Client: My target is UPF0147 protein AF_2370.1 from Archaeoglobus fulgidus: MRSMAKKGLEEVLETLDRIIHDETVPRNVRRVASEIKEKLTTTDEVSLEAASAISVLEDISADPNLPMHVRTMIWNLTSQLERISVE

The starting nanobody is: DVQLVESGGGLVQAGGSLRLSCAASGFTLSSYYTYWGRQAPGKGREWVSGINTGGDDIAYASSVKGRFTISRDNAKNTLYLQMNNLKPEDTALYYCAREDFVGGIVRLYWGQGTQVTVSS

Predicted structure:
Amino acid sequence: MRSMAKKGLEEVLETLDRIIHDETVPRNVRRVASEIKEKLTTTDEVSLEAASAISVLEDISADPNLPMHVRTMIWNLTSQLERISVE
Amino acid sequence: DVQLVESGGGLVQAGGSLRLSCAASGFTLSSYYTYWGRQAPGKGREWVSGINTGGDDIAYASSVKGRFTISRDNAKNTLYLQMNNLKPEDTALYYCAREDFVGGIVRLYWGQGTQVTVSS
């Protein structure tokens, strides 16, 4: 048995893990992803923490030197977070 | 006044092809990272493809890799998406988007979109 909220969070955590363990992703981005994962797994208010995570991702995604594959990972992560933040 | 106008959508049978266009005005496409995204009914926006300023760093979502090709014509200031071997699950509103350097990938400038419907 599964809920829509748990499925959305599971997708976010999977994406975060891919970022965290991808050595081609800059260290500061991997550190931010790790911090977001920790907060999402320890919070009682997932939708609020997801909205906070989007704000953090906005800041680090403003770097014009990020490679395209990192940008696509951030886009996908942001889209997943948006779906769970509006609950 | 920045503007992105998508066109080329329509109804097509599975296995078919379409070419989408995104005409940009008010800015130079090759000065920005630009993207195609899509949104199916009842789903969130999905990233499809992106191209960097130089055109030498291109990426695709795994669901479209090998079937879709992003390209850019700098003389026409137009971004394209060639879509081949279309499947019913490709049915969506397709839109192009531009980064700005303040909002990054999170705060994109979007076009209005063009509808693609793939019938089985």
């Amino acid at each position: 048995m599964r809920s829509m909220a748990k499925k959305g969070l599971e997708e976010v955590l999977e994406t975060l893990d891919r970022i965290i363990h991808d050595e081609t992703v800059p260290r500061n981005v991997r550190r931010v992803a790790s911090e977001i994962k920790e907060k999402l797994t320890t919070t009682d208010e997932v939708s609020l923490e997801a909205a906070s995570a989007i704000s953090v991702l906005e800041d680090i995604s403003a770097d014009p030197n990020l490679p395209m594959h990192v940008r696509t990972m951030i886009w996908n992560l942001t889209s997943q977070l948006e779906r769970i933040s509006v609950e | 006044d920045v503007q992105l106008v998508e066109s080329g959508g329509g109804l097509v049978q599975a296995g078919g092809s379409l070419r989408l266009s995104c005409a940009a005005s008010g800015f130079t496409l090759s000065s920005y990272y630009t993207y195609w995204g899509r949104q199916a009914p009842g789903k969130g926006r999905e990233w499809v493809s992106g191209i960097n300023t130089g055109g030498d760093d291109i990426a695709y979502a795994s669901s479209v890799k090998g079937r879709f090709t992003i390209s850019r014509d700098n003389a026409k200031n137009t971004l394209y998406l060639q879509m081949n071997n279309l499947k019913p699950e490709d049915t969506a509103l397709y839109y192009c988007a531009r980064e700005d350097f303040v909002g990054g990938i999170v705060r994109l400038y979007w076009g209005q979109g063009t509808q693609v419907t793939v019938s089985s």

How does it sit?

Consultant: All structures and binding effects here are computed predictions, not laboratory measurements. Numbering is sequential along each chain, with no antibody scheme.

The nanobody lies against a mostly helical surface. Its Y35, W47, I105, L108 and W110 surround target W75, while its Y33, Y35 and D57 meet target M68. In CDR3, E99 and R107 form salt bridges with target R71 and E58, respectively.

Client: What do T34->S, D56->S and R107->S do together?

Consultant: The variant ranks worse and has no reliable pose. Binder T34 and D56 have no stable contacts to lose, whereas serine cannot reproduce R107's salt bridge to target E58. That may be the cost, but the three substitutions are not separated.

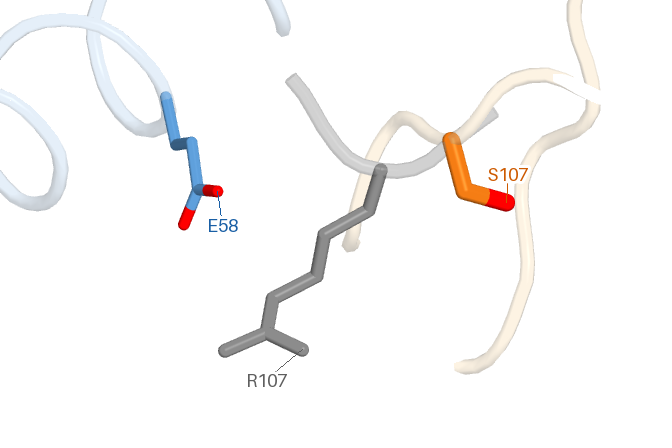
R107->S beside target E58, with the old side chain gray, the new one orange and the target blue. Throughout, dashed lines are the polar contacts of just the one model drawn; some don't hold up in repeat predictions, and the text doesn't count them.

Client: How about Y33->F?

Consultant: Predicted affinity is about unchanged, so the start remains the incumbent. Without its hydroxyl, this CDR1 ring keeps target M68 and R71 and adds P64. The pose shifts, gaining framework hydrogen bonds to target R83 but losing binder I105's bond to target S61, perhaps an even trade.

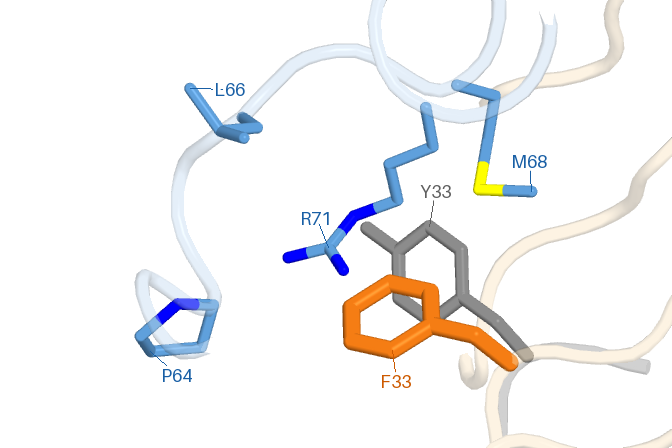
Y33->F among target P64, L66, M68 and R71.

Client: And Y33->Q with I105->Y?

Consultant: That probably ranks worse. Glutamine still touches target M68 and R71, but tyrosine at 105 exchanges packing against target S61, I74 and W75 for a hydrogen bond to E58. The pose moves, and binder V106 loses its contacts. Reduced packing is a plausible cause.

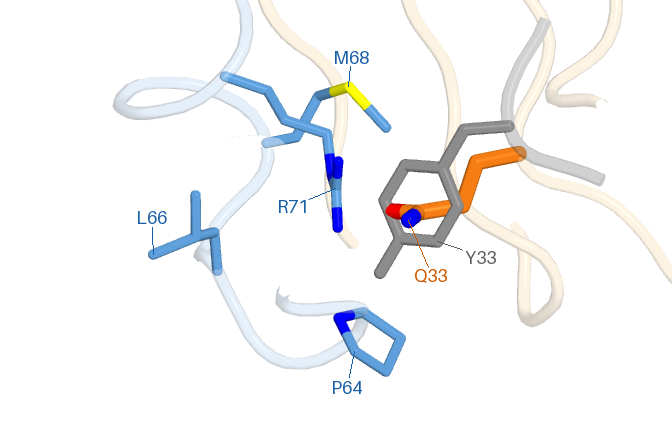
Y33->Q with target P64, L66, M68 and R71.

Client: What happens with L29->F?

Consultant: Computed binding stays about level. Neither side chain at this CDR1 position steadily touches the target, and contacts elsewhere rearrange without a net benefit.

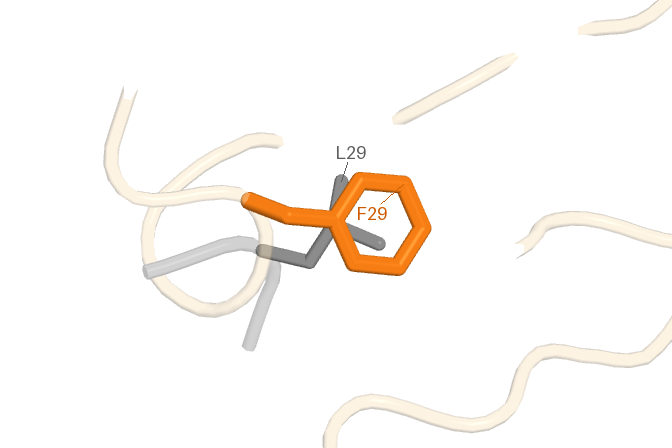
L29->F, with no target residue near enough to draw.

Client: What about T34->M, I105->R and V106->A?

Consultant: This ranks slightly better and becomes the incumbent. In a shifted pose, binder R105 forms salt bridges with target E58 and D59 and a hydrogen bond with S55. Binder A106 gives up valine's packing against target L57 and E58, takes over I105's contacts with target S61 and W75, and bonds to E58 backbone to backbone. Position 34 still makes no stable contact. A positive charge seems suited to this acidic patch, though no single substitution can take the credit.

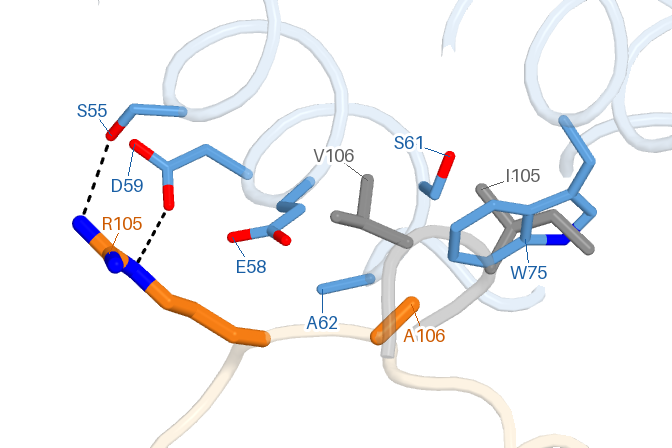
V106->A and I105->R near target S55, E58, D59, S61 and W75, with the old binder laid onto the new pose.

Client: From there, Y33->E and A59->K?

Consultant: Predicted affinity falls sharply, and no dependable pose emerges. In the incumbent, binder Y33 touches target M68 and R71 and hydrogen-bonds to the P64 backbone, while binder A59, in CDR2, rests against target M68 and H69. Long, charged side chains may fit poorly around that methionine, but either substitution could be responsible.

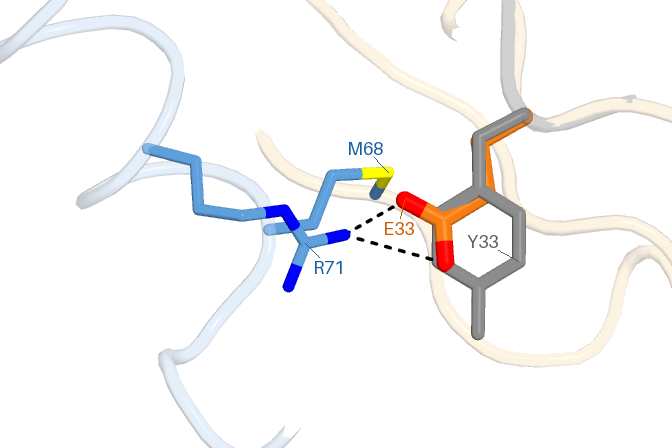
Y33->E near target M68 and R71, with the old binder overlaid on the new pose.

Client: How do Y33->D and F101->Y fare?

Consultant: They rank about level with the incumbent, which stays. Aspartate loses the bond to target P64 but keeps M68 and forms a salt bridge with R71. Either ring at 101 touches target A62. So negative charge at 33 appears tolerable, at least in this pairing.

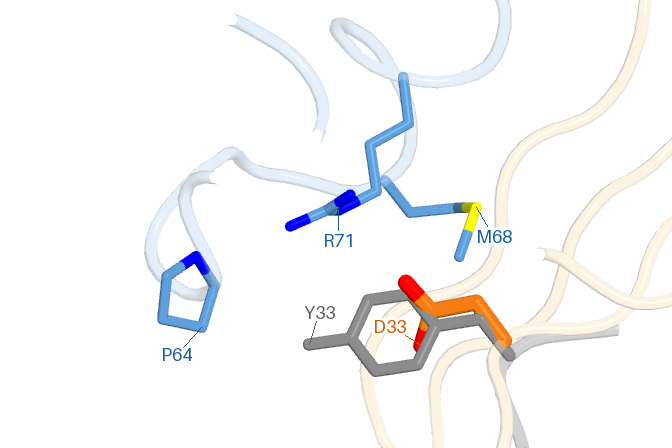
Y33->D beside target P64, M68 and R71.

Client: And Y35->R, R105->N and A106->Q?

Consultant: The variant is a far poorer predicted binder, with no trustworthy placement. It removes the ring lying against target M68, T72 and W75, drops the charge paired with target E58 and D59, and enlarges the small residue beside target S61. Any of these could hurt.

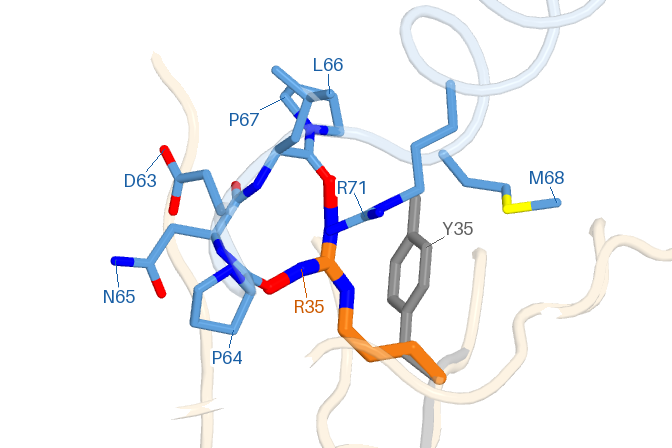
Y35->R near target D63 through M68 and R71, with the old binder laid onto the new pose.

Client: What does Y35->M do alone?

Consultant: Computed binding goes down, and the pose becomes uncertain. Methionine is hydrophobic but flexible, which suggests that this CDR1 position needs more than a greasy side chain against target M68, T72 and W75, perhaps tyrosine's flat ring or its hydroxyl.

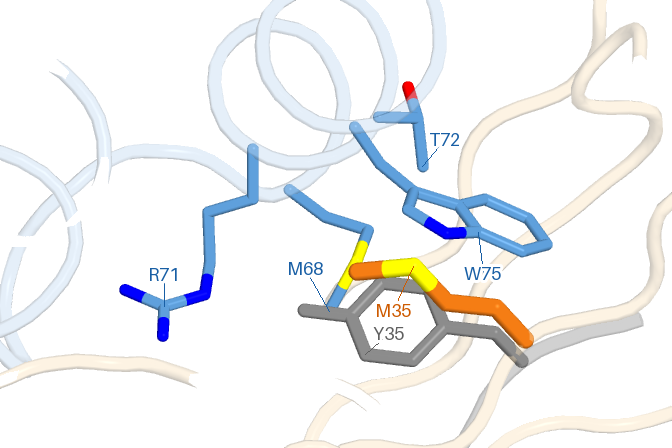
Y35->M among target M68, R71, T72 and W75.

Client: What about Y33->F on this incumbent?

Consultant: Predicted affinity rises, and the substitution is carried forward. Phenylalanine packs against target P64 instead of hydrogen-bonding to its backbone, keeping R71 but not M68. Binder Y35 also gains a hydrogen bond to target W75. Since the same substitution is neutral in the starting design, its value apparently depends on the surrounding pose.

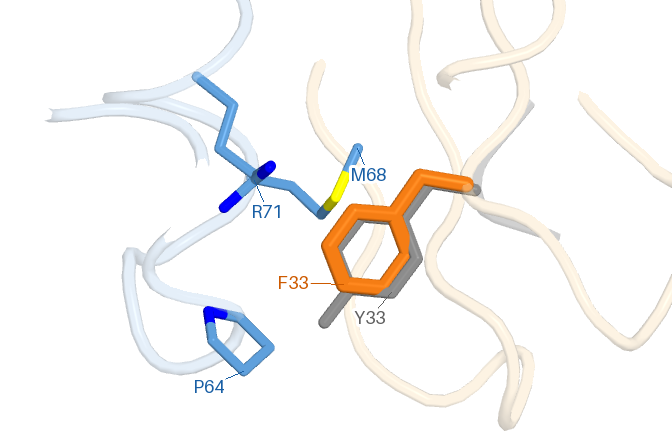
Y33->F beside target P64, M68 and R71.

Client: And R107->M?

Consultant: The ranking hardly moves, so arginine stays. In this incumbent it only grazes target E58 and W75, and methionine merely brushes W75, so there seems little to lose.

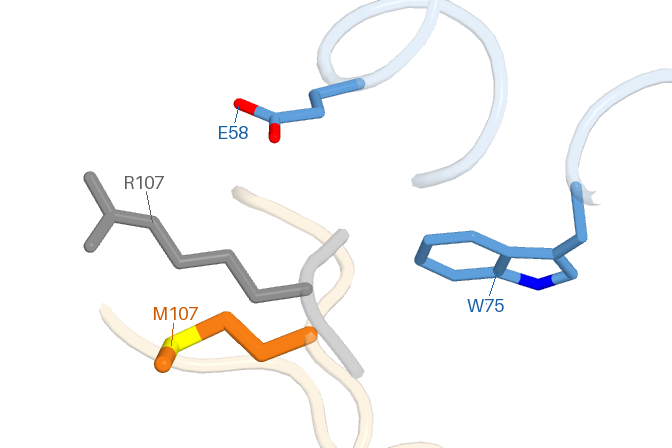
R107->M with target E58 and W75.

Client: How about Y35->A with R107->F?

Consultant: That ranks far worse. Alanine still touches target W75 but loses the hydrogen bond to it, along with packing against M68 and T72. Phenylalanine at 107 finds no lasting partner. Given the earlier single substitutions, losing binder Y35 is the likelier cause.

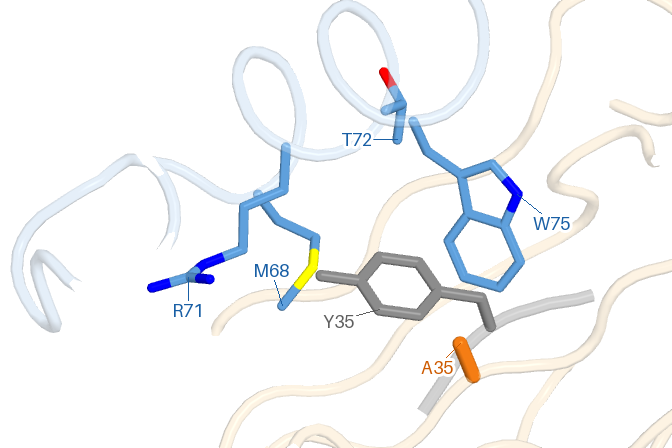
Y35->A among target M68, R71, T72 and W75.

Client: What comes of F33->Y, F101->V and V102->I?

Consultant: It is a poorer predicted binder. Tyrosine at 33 trades packing against target P64 for M68, valine at 101 keeps target A62, and position 102 still has no stable contact. Undoing the favorable phenylalanine at 33 may explain the drop, although the others could contribute.

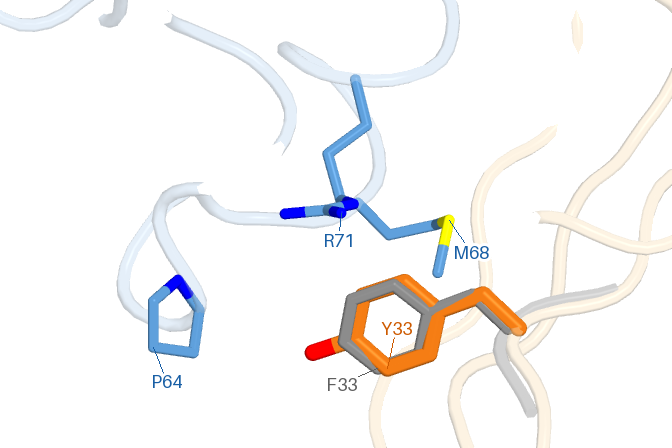
F33->Y beside target P64, M68 and R71.

Client: And L108->V?

Consultant: Computed binding goes down steeply, leaving no credible pose. This CDR3 leucine lies against target W75. Valine is shorter and branches nearer the backbone, so it may miss that ring or disturb the loop.

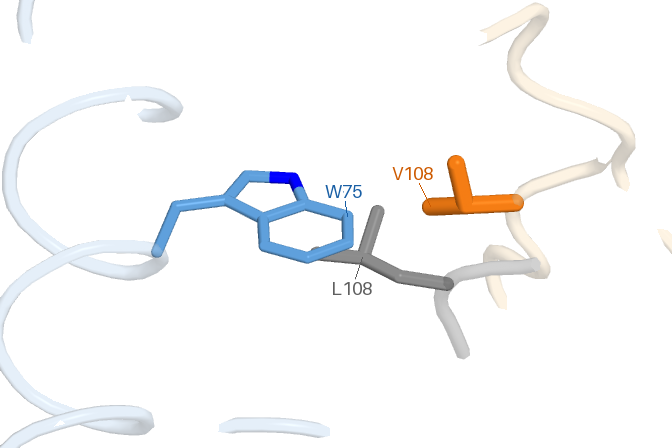
L108->V next to target W75.

Client: What about F101->I with L108->P?

Consultant: The pair ranks better and gives the new incumbent. Isoleucine retains target A62, and proline retains target W75. Binder E99 gains a hydrogen bond to that tryptophan, while binder Y35 loses target T72. These modest changes do not clearly explain the gain. Proline might hold the loop in a useful shape that valine cannot, but its effect is not isolated.

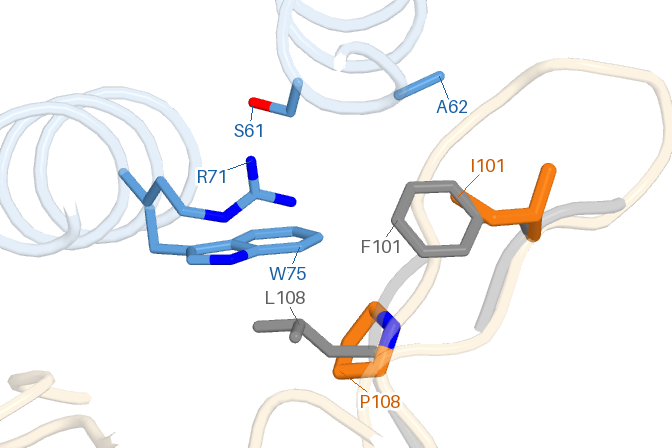
F101->I and L108->P with target S61, A62, R71 and W75.

Client: And A106->V with P108->L?

Consultant: Predicted affinity falls a long way. Valine keeps the backbone bond to target E58 and the S61 contact but touches A62 instead of W75. Leucine still meets target W75, yet binder Y35 loses hold of it, and binder F33 loses target P64. Leucine at 108 serves in earlier incumbents, so extra bulk at 106 is a reasonable suspect, possibly compounded by losing proline.

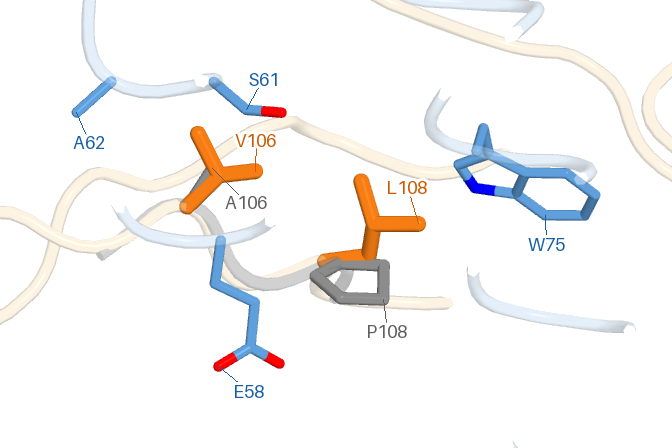
A106->V and P108->L with target E58, S61, A62 and W75.

Client: Which design is best overall?

Consultant: The one carrying Y33->F, T34->M, F101->I, I105->R, V106->A and L108->P. It ranks far better than the start, with moderate confidence in its predicted interface.

Its sequence is: DVQLVESGGGLVQAGGSLRLSCAASGFTLSSYFMYWGRQAPGKGREWVSGINTGGDDIAYASSVKGRFTISRDNAKNTLYLQMNNLKPEDTALYYCAREDIVGGRARPYWGQGTQVTVSS

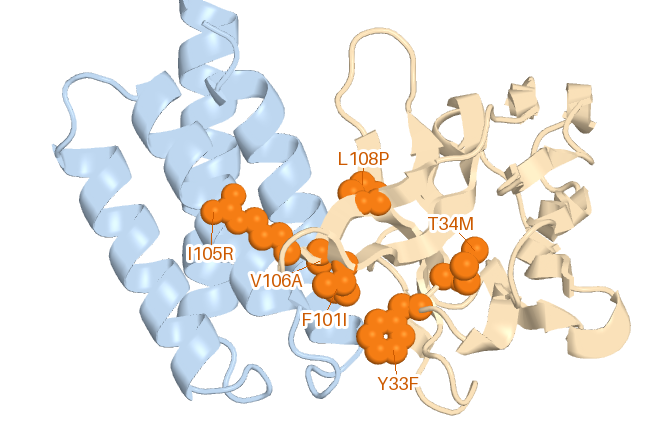
The final complex, with the target pale blue, the binder pale orange and side chains that differ from the start as orange spheres.

Client: So what does this target want from a binder?

Consultant: The predictions favor close packing around target W75 and M68. Binder Y35 touches both, and every variant replacing it ranks lower. Binder W47, E99, A106 and P108 also surround the tryptophan, with E99 pairing with target R71, while binder N52, D57 and A59 cover the methionine.

They also favor phenylalanine at 33 against target P64 in this pose. On evidence from combined substitutions, they prefer arginine at 105 facing target E58 and D59, a small alanine at 106, and proline at 108 alongside isoleucine at 101.

They argue against valine at 108 and, less certainly, against enlarging 106 or placing long, charged side chains at both 33 and 59. Phenylalanine at 29 and methionine at 107, which make little or no contact, offer no predicted gain.